Student: Let's begin with the design before any changes. The target is a cold-shock protein from Pseudomonadota, possibly one domain of a longer chain, with this sequence: MHTRVCVARGSRGRTHRIQHEVIKDMQYGTVKWFNDAKGFGFISPEDGSADVFVHFSAINAKGFRSLQEGQRVSYQLTQGPKGAQASEVTIAAEA
The binder is a 91-residue minibinder, and its starting sequence is this: QHGGVFELELFFRGVLYALRGDEASLEEIDRLFDEFIEAMIRGEEDFEEFFREFELFYRFFRRIYRRNRNRRLEELFRAMEYLYRFFRRNQ

Here is the predicted structure of the unmutated complex.
Amino acid sequence: MHTRVCVARGSRGRTHRIQHEVIKDMQYGTVKWFNDAKGFGFISPEDGSADVFVHFSAINAKGFRSLQEGQRVSYQLTQGPKGAQASEVTIAAEA
Amino acid sequence: QHGGVFELELFFRGVLYALRGDEASLEEIDRLFDEFIEAMIRGEEDFEEFFREFELFYRFFRRIYRRNRNRRLEELFRAMEYLYRFFRRNQ
């Protein structure tokens, strides 16, 4: 990871401040458990790190926002106030 | 008021009634849990207070659930158990 960093100008659309993630924290994992009725679950990262929380609102699905145990997904890792959580979760091709 | 302890008492009371078969109470605790999850996602609550409240609720629910197994509460209990394990690891 290189330095990043910079505070861009305020004009939106032109900012070089990619604050939310530096370009790519794209990771892959397998859905460990997901409860459709409650709309949340957990992803087991392929690199063996700790499980990551996922809420259905973070799923970039074209139709319905649901995950099934065992599905392979790609996601961006973020640090929320309650721990590691996933954003921009997308169903990925089987490995 | 805004002190999670008051809200925890409402959850405890609801669980006790739901275990006695009260359908309205079952629906009520289900809705309260959904609101709790939404508040967690918004990040408006202090994590330490949030976790303390959740842990108290989970431990109470687990004790009662193990003594009074109820299929209607099974999915809710599993959801809470997964979430509790997640919070413990991120302490």
């Amino acid at each position: 990871m290189h330095t990043r960093v910079c505070v861009a100008r305020g004009s939106r659309g032109r900012t070089h401040r990619i604050q939310h993630e530096v370009i790519k924290d794209m990771q892959y994992g397998t859905v460990k458990w997901f409860n459709d009725a409650k709309g949340f679950g957990f992803i087991s990262p392929e690199d063996g790190s700790a499980d990551v929380f996922v809420h259905f609102s973070a799923i970039n699905a074209k139709g319905f926002r649901s995950l099934q145990e065992g599905q392979r997904v790609s996601y961006q890792l973020t640090q929320g106030p309650k721990g590691a959580q996933a954003s921009e979760v997308t169903i990925a091709a089987e490995a | 008021q805004h002190g999670g302890v008051f809200e925890l008492e409402l959850f405890f009371r609801g669980v006790l009634y739901a275990l006695r078969g009260d359908e309205a109470s079952l629906e009520e605790i289900d809705r309260l849990f959904d609101e709790f999850i939404e508040a967690m996602i918004r990040g408006e609550e202090d994590f330490e207070e949030f976790f303390r409240e959740f842990e108290l609720f989970y431990r109470f629910f687990r004790r009662i659930y193990r003594r009074n197994r109820n299929r209607r509460l099974e999915e809710l209990f599993r959801a809470m158990e997964y979430l509790y394990r997640f919070f413990r690891r991120n302490q």
How does it sit on the target?

Tutor: Cold-shock proteins typically bind single-stranded nucleic acids through exposed aromatic side chains, and the binder covers part of such a surface. Its helices 2 and 4 do most of the work. On helix 2, the binder's Asp30 and Asp34 form salt bridges with the target's Lys38, and Asp30 adds a hydrogen bond from its backbone. Phe33 and Ile37 lie against the target's Phe40, while Met40 and Ile41 reach its Phe53. On helix 4, the binder's Ala79, Tyr82, Leu83 and Phe86 cover the target's Trp33, Phe40, Phe42 and Phe53, and Arg89 pairs with its Asp51. Helix 3 adds Phe47, against the target's Lys82. Everything here, structures and binding effects alike, is computed, not measured.

Student: Take helix 2 first. Does F33Y undermine what the baseline already does well against the target?

Tutor: Yes, it is predicted to undermine it, by a plain margin, so the baseline stays. The binder's Phe33 rests on the target's Lys38 and Phe40. With Tyr33, the model settles on no reliable placement, so the new contacts can't be read. A likely reason is that tyrosine brings a polar hydroxyl to a spot where a purely greasy ring was at home.

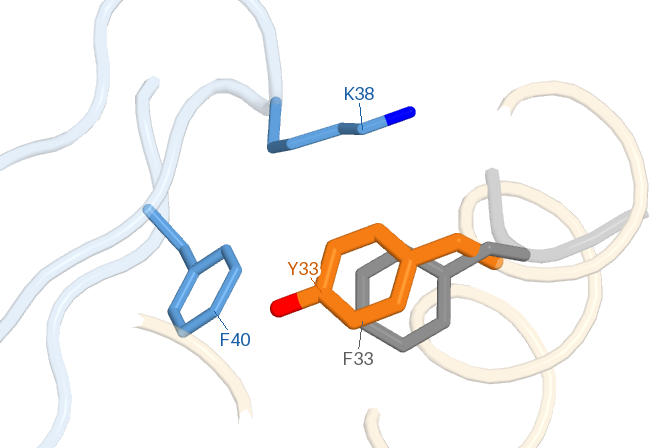
Close-up of F33Y, with the old side chain in gray, the new one in orange and the target's Lys38 and Phe40 in blue. Each close-up shows one of several predicted models, with close polar atoms joined by dashes; some don't hold up in repeat predictions, and the text doesn't count them.

Student: On helix 4, does the double substitution Y82F and L83Q reduce the binder's affinity for the target?

Tutor: Yes, the predicted affinity is plainly lower, and the baseline is kept. Before the change, the binder's Tyr82 lies against the target's Trp33 and Phe42, and its Leu83 against Phe40. Afterwards the placement is too uncertain to trust. Polar Gln83 may suit the greasy Phe40 less well than leucine does, but the two substitutions came together, so neither can be blamed alone.

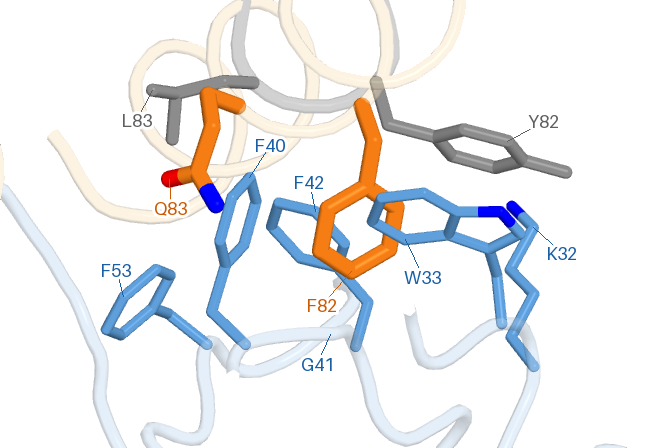
Close-up of Y82F and L83Q, laid onto the earlier design's pose, with the target's Lys32, Trp33, Phe40, Gly41, Phe42 and Phe53.

Student: With R78F and F86L, both on helix 4, is binding to the target tightened or loosened?

Tutor: Loosened, by the look of the predictions, and plainly so; the baseline is unchanged. The binder's Arg78 only grazes the target's Trp33. Phe86 is much busier, covering the target's Phe42, Val52, Phe53 and Gly83. The variant has no dependable pose to compare. Swapping an aromatic ring for the smaller leucine at 86 could cost contact, though this pair doesn't separate that from the effect of Phe78.

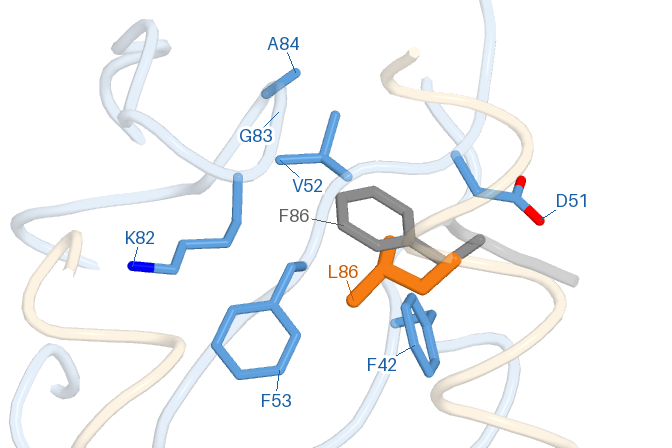
Close-up of F86L, laid onto the earlier design's pose, with the target's Phe42, Asp51, Val52, Phe53, Lys82, Gly83 and Ala84.

Student: I'd be much obliged if you could tell me whether F86A, on its own, improves the affinity of this binder for the target.

Tutor: No, predicted affinity drops, again plainly, and the baseline holds. This time the effect belongs to position 86 alone. The binder's Phe86 spans the target's Phe42, Val52, Phe53 and Gly83, and the model can't place the alanine version with confidence. The simplest inference is size: alanine is too small to fill the space the ring occupied.

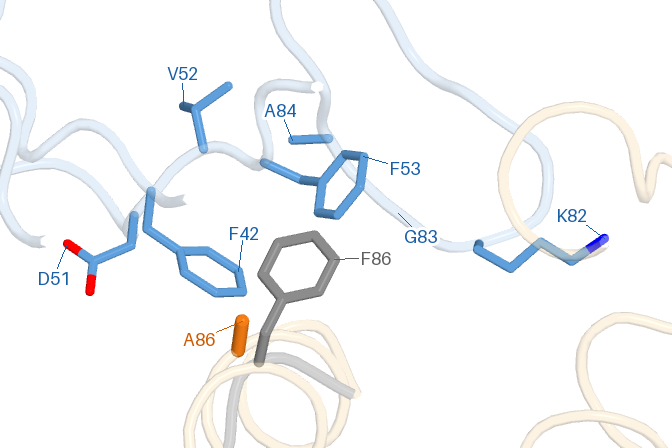
Close-up of F86A, laid onto the earlier design's pose, with the target's Phe42, Asp51, Val52, Phe53, Lys82, Gly83 and Ala84.

Student: What happens to binding of the target when the binder carries D34W on helix 2?

Tutor: Binding probably deteriorates, with a plain predicted loss, so this variant isn't carried forward. The binder's Asp34 makes a salt bridge with the target's Lys38. Tryptophan has no charge with which to replace it, which probably accounts for at least part of the loss. No trustworthy pose shows what Trp34 does instead.

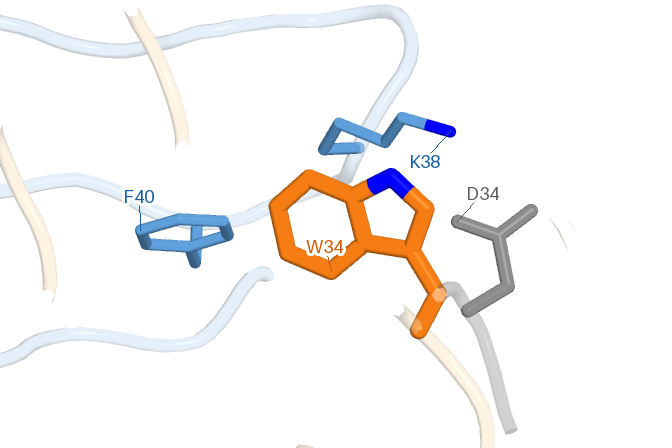
Close-up of D34W, laid onto the earlier design's pose, with the target's Lys38 and Phe40.

Student: Should I expect Y82M, alone this time, to leave binding to the target intact, or change it?

Tutor: Change it, for the better: the predicted gain is plain, and this variant becomes the new baseline. Met82 lies against the same two target residues as Tyr82 did, Trp33 and Phe42. Elsewhere, the binder's Ile37 now also touches the target's Lys38. Those contacts are so similar that they don't really explain the gain. They do show that an aromatic ring isn't required at 82.

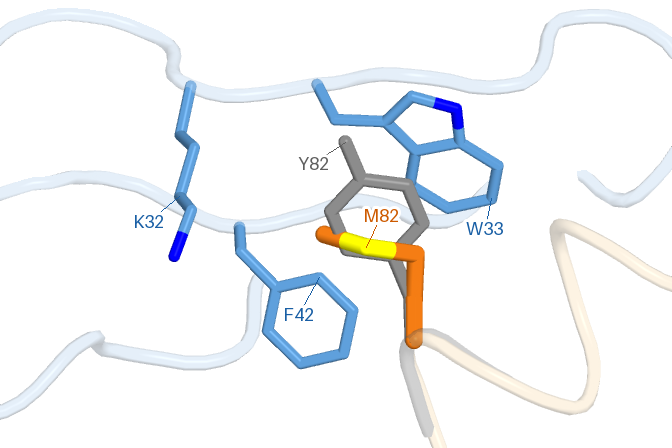
Close-up of Y82M, with the target's Lys32, Trp33 and Phe42.

Student: From that new baseline, does the combination of I41F, M82I and F87W undermine what the binder already does well against the target?

Tutor: Yes, it is predicted to undermine it badly, and the baseline stays put. In the baseline, the binder's Ile41 touches the target's His55, Met82 covers Trp33 and Phe42, and Phe87 lies on Lys82. All three side chains change shape at once, and the resulting pose is unreliable. Perhaps the bulkier rings at 41 and 87 don't fit, but nothing here tells the three apart.

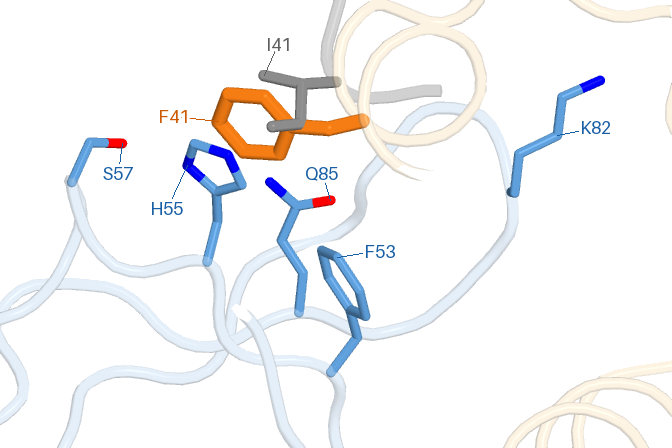
Close-up of I41F, with the target's Phe53, His55, Ser57, Lys82 and Gln85.

Student: Does pairing L83S with N90V, both on helix 4, reduce the binder's affinity for the target?

Tutor: Yes, by a large predicted margin, so the baseline is retained. The binder's Leu83 sits against the target's Phe40 and Phe53, and its Asn90 against Gly83. Serine is smaller and more polar than leucine, so it probably covers those two phenylalanines poorly. How much Val90 contributes is unknown, and the model offers no firm placement for either new residue.

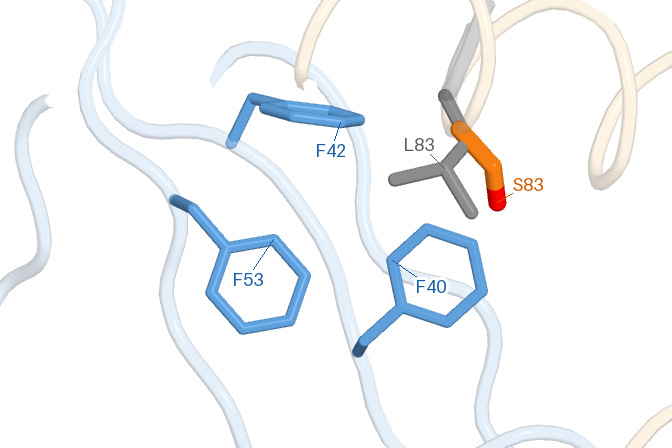
Close-up of L83S, laid onto the earlier design's pose, with the target's Phe40, Phe42 and Phe53.

Student: With F33K on helix 2 plus E75Q and R78L on helix 4, is binding to the target tightened or loosened?

Tutor: Loosened, by the look of the predictions, and heavily; the baseline isn't replaced. The binder's Phe33 covers the target's Lys38 and Phe40, whereas Glu75 and Arg78 make only marginal contact with Asn35 and Trp33. Lys33 would bring a positive charge towards the target's own Lys38, a plausible source of trouble. Still, the three substitutions arrive together, without a pose that can be relied on.

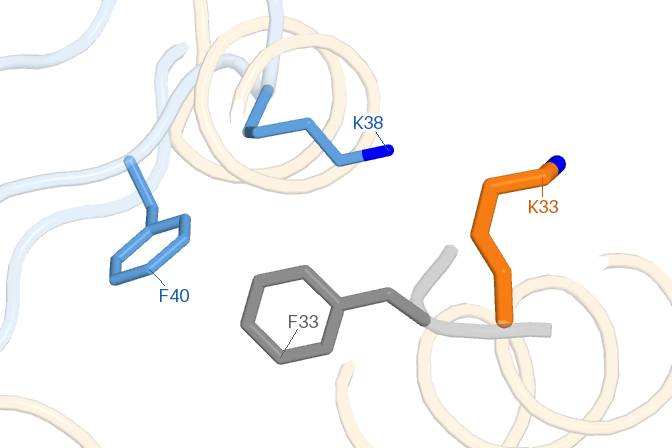
Close-up of F33K, laid onto the earlier design's pose, with the target's Lys38 and Phe40.

Student: I'd be much obliged if you could tell me whether E75Y together with M82F improves the affinity of this binder for the target.

Tutor: No, predicted affinity drops a long way, and the baseline remains. The binder's Glu75 is at the fringe, just reaching the target's Asn35, while Met82 lies on Trp33 and Phe42. Phe82 restores an aromatic ring where methionine had done better than tyrosine, so the ring may be part of the problem. Tyr75 could equally be responsible, and the new arrangement isn't clear enough to decide.

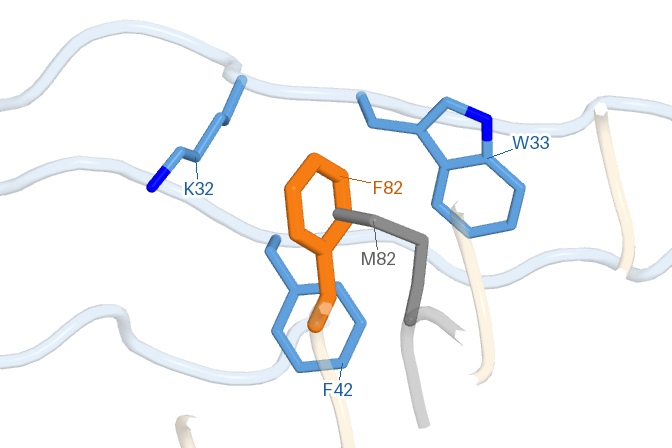
Close-up of M82F, with the target's Lys32, Trp33 and Phe42.

Student: What happens to binding of the target when the binder carries D46R on helix 3 and F86W on helix 4?

Tutor: Binding probably improves, and the predicted gain is large, so this pair becomes the new baseline. The binder's Phe86 had covered the target's Phe42, Phe53 and Gly83. Trp86 keeps all three, adds Asp51 and Lys82, and makes a side-chain hydrogen bond to the backbone of Asp51. The larger aromatic side chain plausibly helps through that wider reach. However, the whole pose shifts and D46R came along too. Residue 46 has no steady target contact before or after, so its share is unknown.

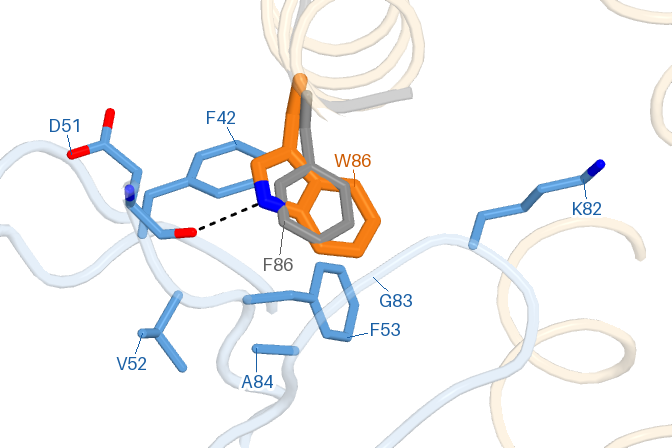
Close-up of F86W, with the target's Phe42, Asp51, Val52, Phe53, Lys82, Gly83 and Ala84.

Student: Should I expect L76V, a single substitution on helix 4, to leave binding to the target intact, or change it?

Tutor: Change it, for the worse: the predicted loss is large, and the baseline stands. Yet the binder's Leu76 makes only slight contact with the target's Lys38, and Val76 makes none that lasts. So small a difference at the interface doesn't explain so large a drop. The cause may lie elsewhere in the binder, but the contacts can't show it.

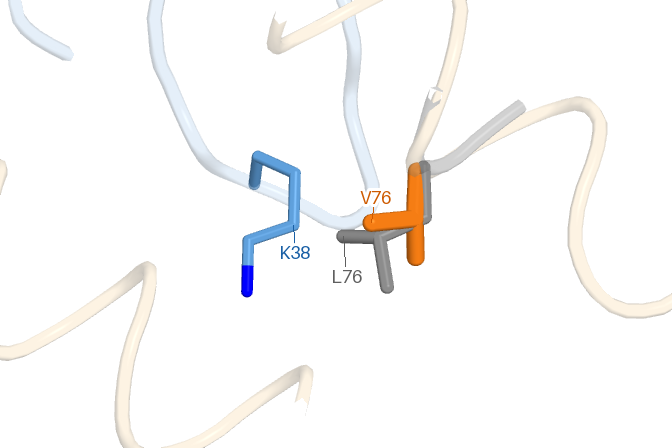
Close-up of L76V, with the target's Lys38.

Student: Here is another triple: D30S and I41V on helix 2, with M82Q on helix 4. Does it undermine what the baseline already does well against the target?

Tutor: No, it is predicted to build on it, with a plain gain, and it becomes the new baseline. Ser30 gives up Asp30's salt bridge with the target's Lys38 but keeps the backbone hydrogen bond and adds another hydrogen bond to that lysine. Val41 touches the target's Phe53 as well as His55. Gln82 keeps Trp33 but lets go of Phe42. With gains and losses mixed, the contacts don't say which substitution helps.

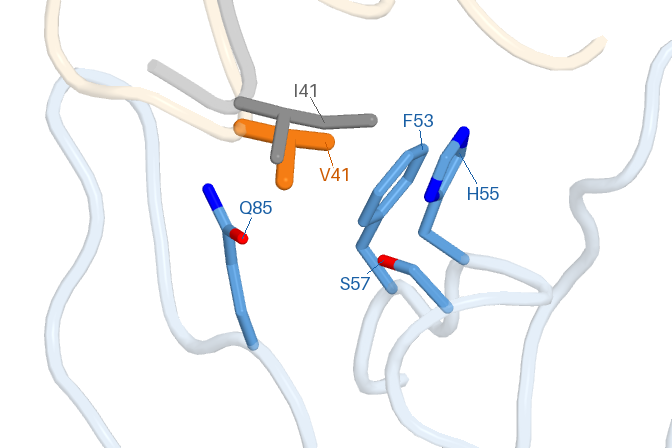
Close-up of I41V, with the target's Phe53, His55, Ser57 and Gln85.

Student: Does E45I, in the loop before helix 3, reduce the binder's affinity for the target?

Tutor: Yes, the predicted reduction is large, so the baseline is kept. The binder's Glu45 has no steady contact with the target, and the isoleucine variant has no pose firm enough to interpret. The contacts therefore leave this result unexplained. It is a reminder that a residue off the interface can still matter to the prediction.

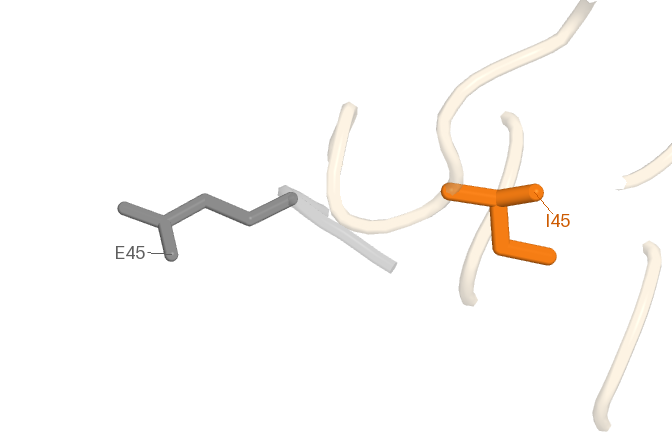
Close-up of E45I, laid onto the earlier design's pose, where no target residue is close enough to be drawn.

Student: With I37V, E45I and F87L combined, is binding to the target tightened or loosened?

Tutor: Loosened, by the look of the predictions, and plainly; the baseline is not displaced. Val37 still lies on the target's Phe40, as Ile37 did, and Ile45 gains a backbone hydrogen bond to Lys82. But Leu87 hardly reaches that lysine, where Phe87 had covered it. The binder's Glu48 also loses its salt bridge with Lys82, and Phe51 its contact there. That weaker hold on Lys82 is a reasonable explanation, though no single substitution can be charged with it.

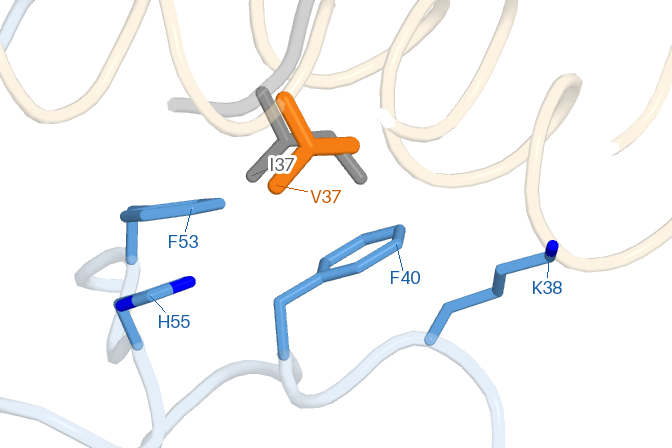
Close-up of I37V, with the target's Lys38, Phe40, Phe53 and His55.

Student: I'd be much obliged if you could tell me whether S30E with V41Q, both on helix 2, improves the affinity of this binder for the target.

Tutor: No, predicted affinity drops sharply, and the baseline survives. The binder's Ser30 has two hydrogen bonds to the target's Lys38; Glu30 lies against that lysine but shows neither. Gln41 keeps His55 and loses Phe53, perhaps because a polar side chain is a poorer partner for that ring than valine. The pair leaves the two effects tangled.

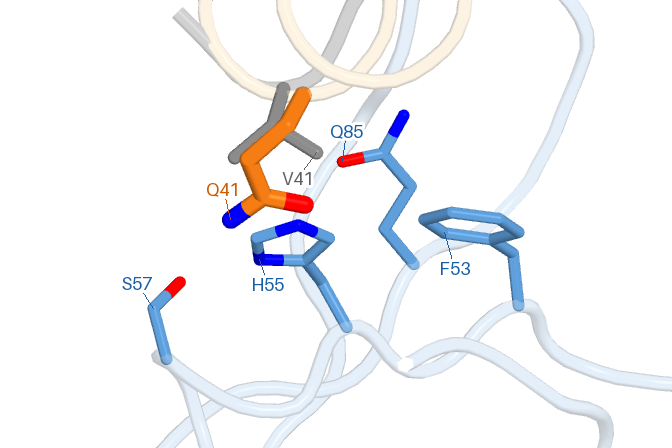
Close-up of V41Q, with the target's Phe53, His55, Ser57 and Gln85.

Student: What happens to binding of the target when the binder carries E45I and L83M?

Tutor: Binding probably deteriorates, with a large predicted loss, and the baseline carries on. The binder's Leu83 touches the target's Phe40 and Phe53, while Glu45 has no lasting contact. Since E45I alone was already predicted to be very costly, this result says little about Met83. No clear pose helps to separate them.

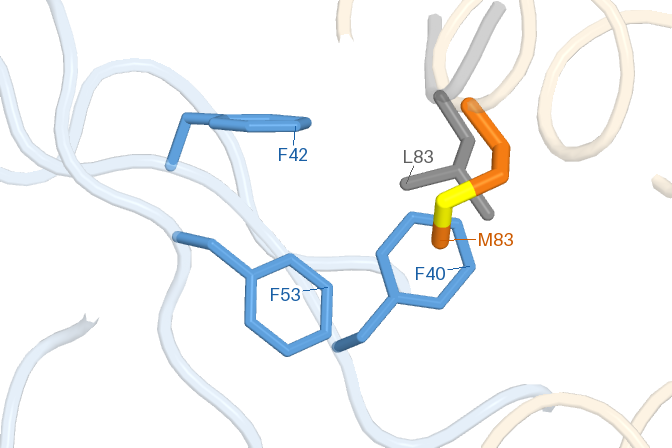
Close-up of L83M, with the target's Phe40, Phe42 and Phe53.

Student: Should I expect D34E on helix 2, with F47M and F51L on helix 3, to leave binding to the target intact, or change it?

Tutor: Change it, for the worse, and by a large predicted margin; the baseline is untouched. The binder's Asp34 pairs with the target's Lys38, Phe47 covers Pro81 and Lys82, and Phe51 also lies on Lys82. Glu34 keeps the negative charge, so charge alone doesn't account for the loss. Losing two aromatic rings near Lys82 may matter, but the new pose is too doubtful to confirm it.

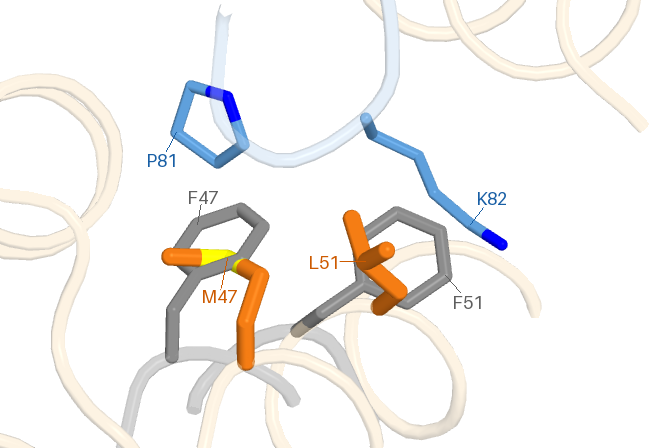
Close-up of F47M and F51L, with the target's Pro81 and Lys82.

Student: Does M40I on helix 2, joined by L56R on helix 3, undermine what the baseline already does well against the target?

Tutor: Yes, it is predicted to undermine it severely, so the baseline stays as it was. Ile40 keeps the target's Phe53, trades Pro81 for Lys82 and gains a backbone hydrogen bond to Gln85. The binder's Ile37 and Gln82 also pick up Lys38 and Phe42. Against that, Glu48 loses its salt bridge with Lys82, and Phe51 its contact there. Those losses may outweigh the gains. Residue 56 has no steady target contact either way, so the role of Arg56 is unclear.

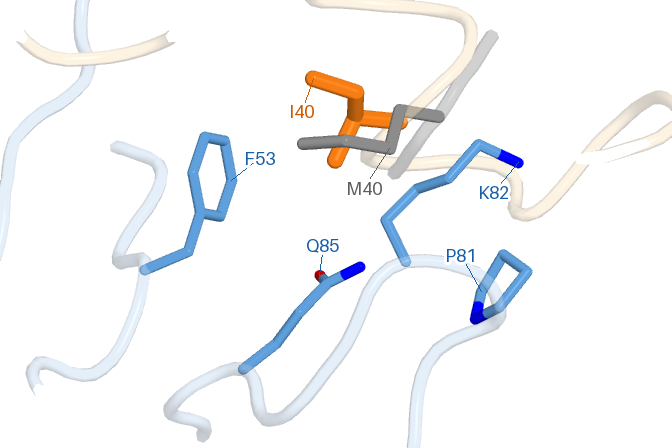
Close-up of M40I, with the target's Phe53, Pro81, Lys82 and Gln85.

Student: So which design comes out on top, and how does it differ from the start?

Tutor: The best is the baseline set by D30S, I41V and M82Q, built on the earlier D46R and F86W. Compared with the start, it carries Ser30, Val41, Arg46, Gln82 and Trp86. Its predicted binding is far better than the starting design's, and its modelled interface is confident. The full sequence is this: QHGGVFELELFFRGVLYALRGDEASLEEISRLFDEFIEAMVRGEERFEEFFREFELFYRFFRRIYRRNRNRRLEELFRAMEQLYRWFRRNQ

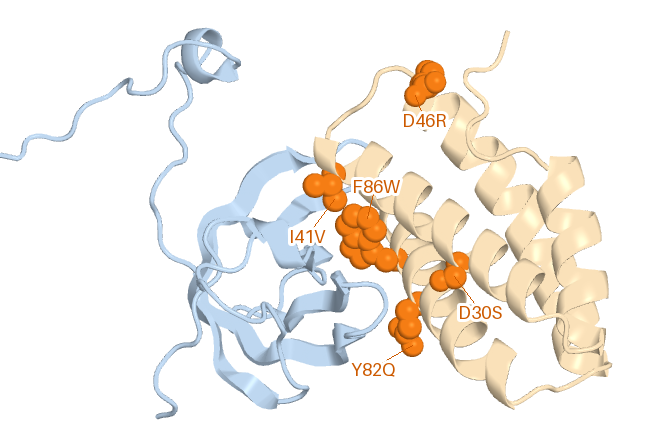
The whole final complex, with the target in pale blue, the binder in pale orange and the side chains that differ from the start as orange spheres.

Student: What, then, does this target want from a binder?

Tutor: The predictions favor a large aromatic side chain at binder position 86, against the target's Phe42, Phe53 and Gly83. Alanine alone lost there, leucine lost in company, and tryptophan was part of the largest gain. They also favor a plain phenylalanine at 33, over the target's Lys38 and Phe40: tyrosine alone lost, as did lysine in company.

For the target's Lys38, keep Asp34, since tryptophan alone lost and even glutamate lost in a group. Ser30 serves the same lysine well in the best design, though its own contribution was never isolated.

At 82, methionine alone beat tyrosine, and glutamine was part of a further gain. Phenylalanine and isoleucine appeared only in losing combinations, so they are less promising without being ruled out. Leu83 faces the target's Phe40 and Phe53; glutamine, serine and methionine all lost there, always with partners. Val41 looks suitable beside Phe53 and His55, while phenylalanine and glutamine lost in company.

Around the target's Lys82, the predictions favor keeping the aromatic Phe47, Phe51 and Phe87 together with the negative charge of Glu48, though no variant tests any of these alone. Finally, be wary of changing Glu45 or Leu76. Each lost heavily by itself, for reasons the contacts don't reveal.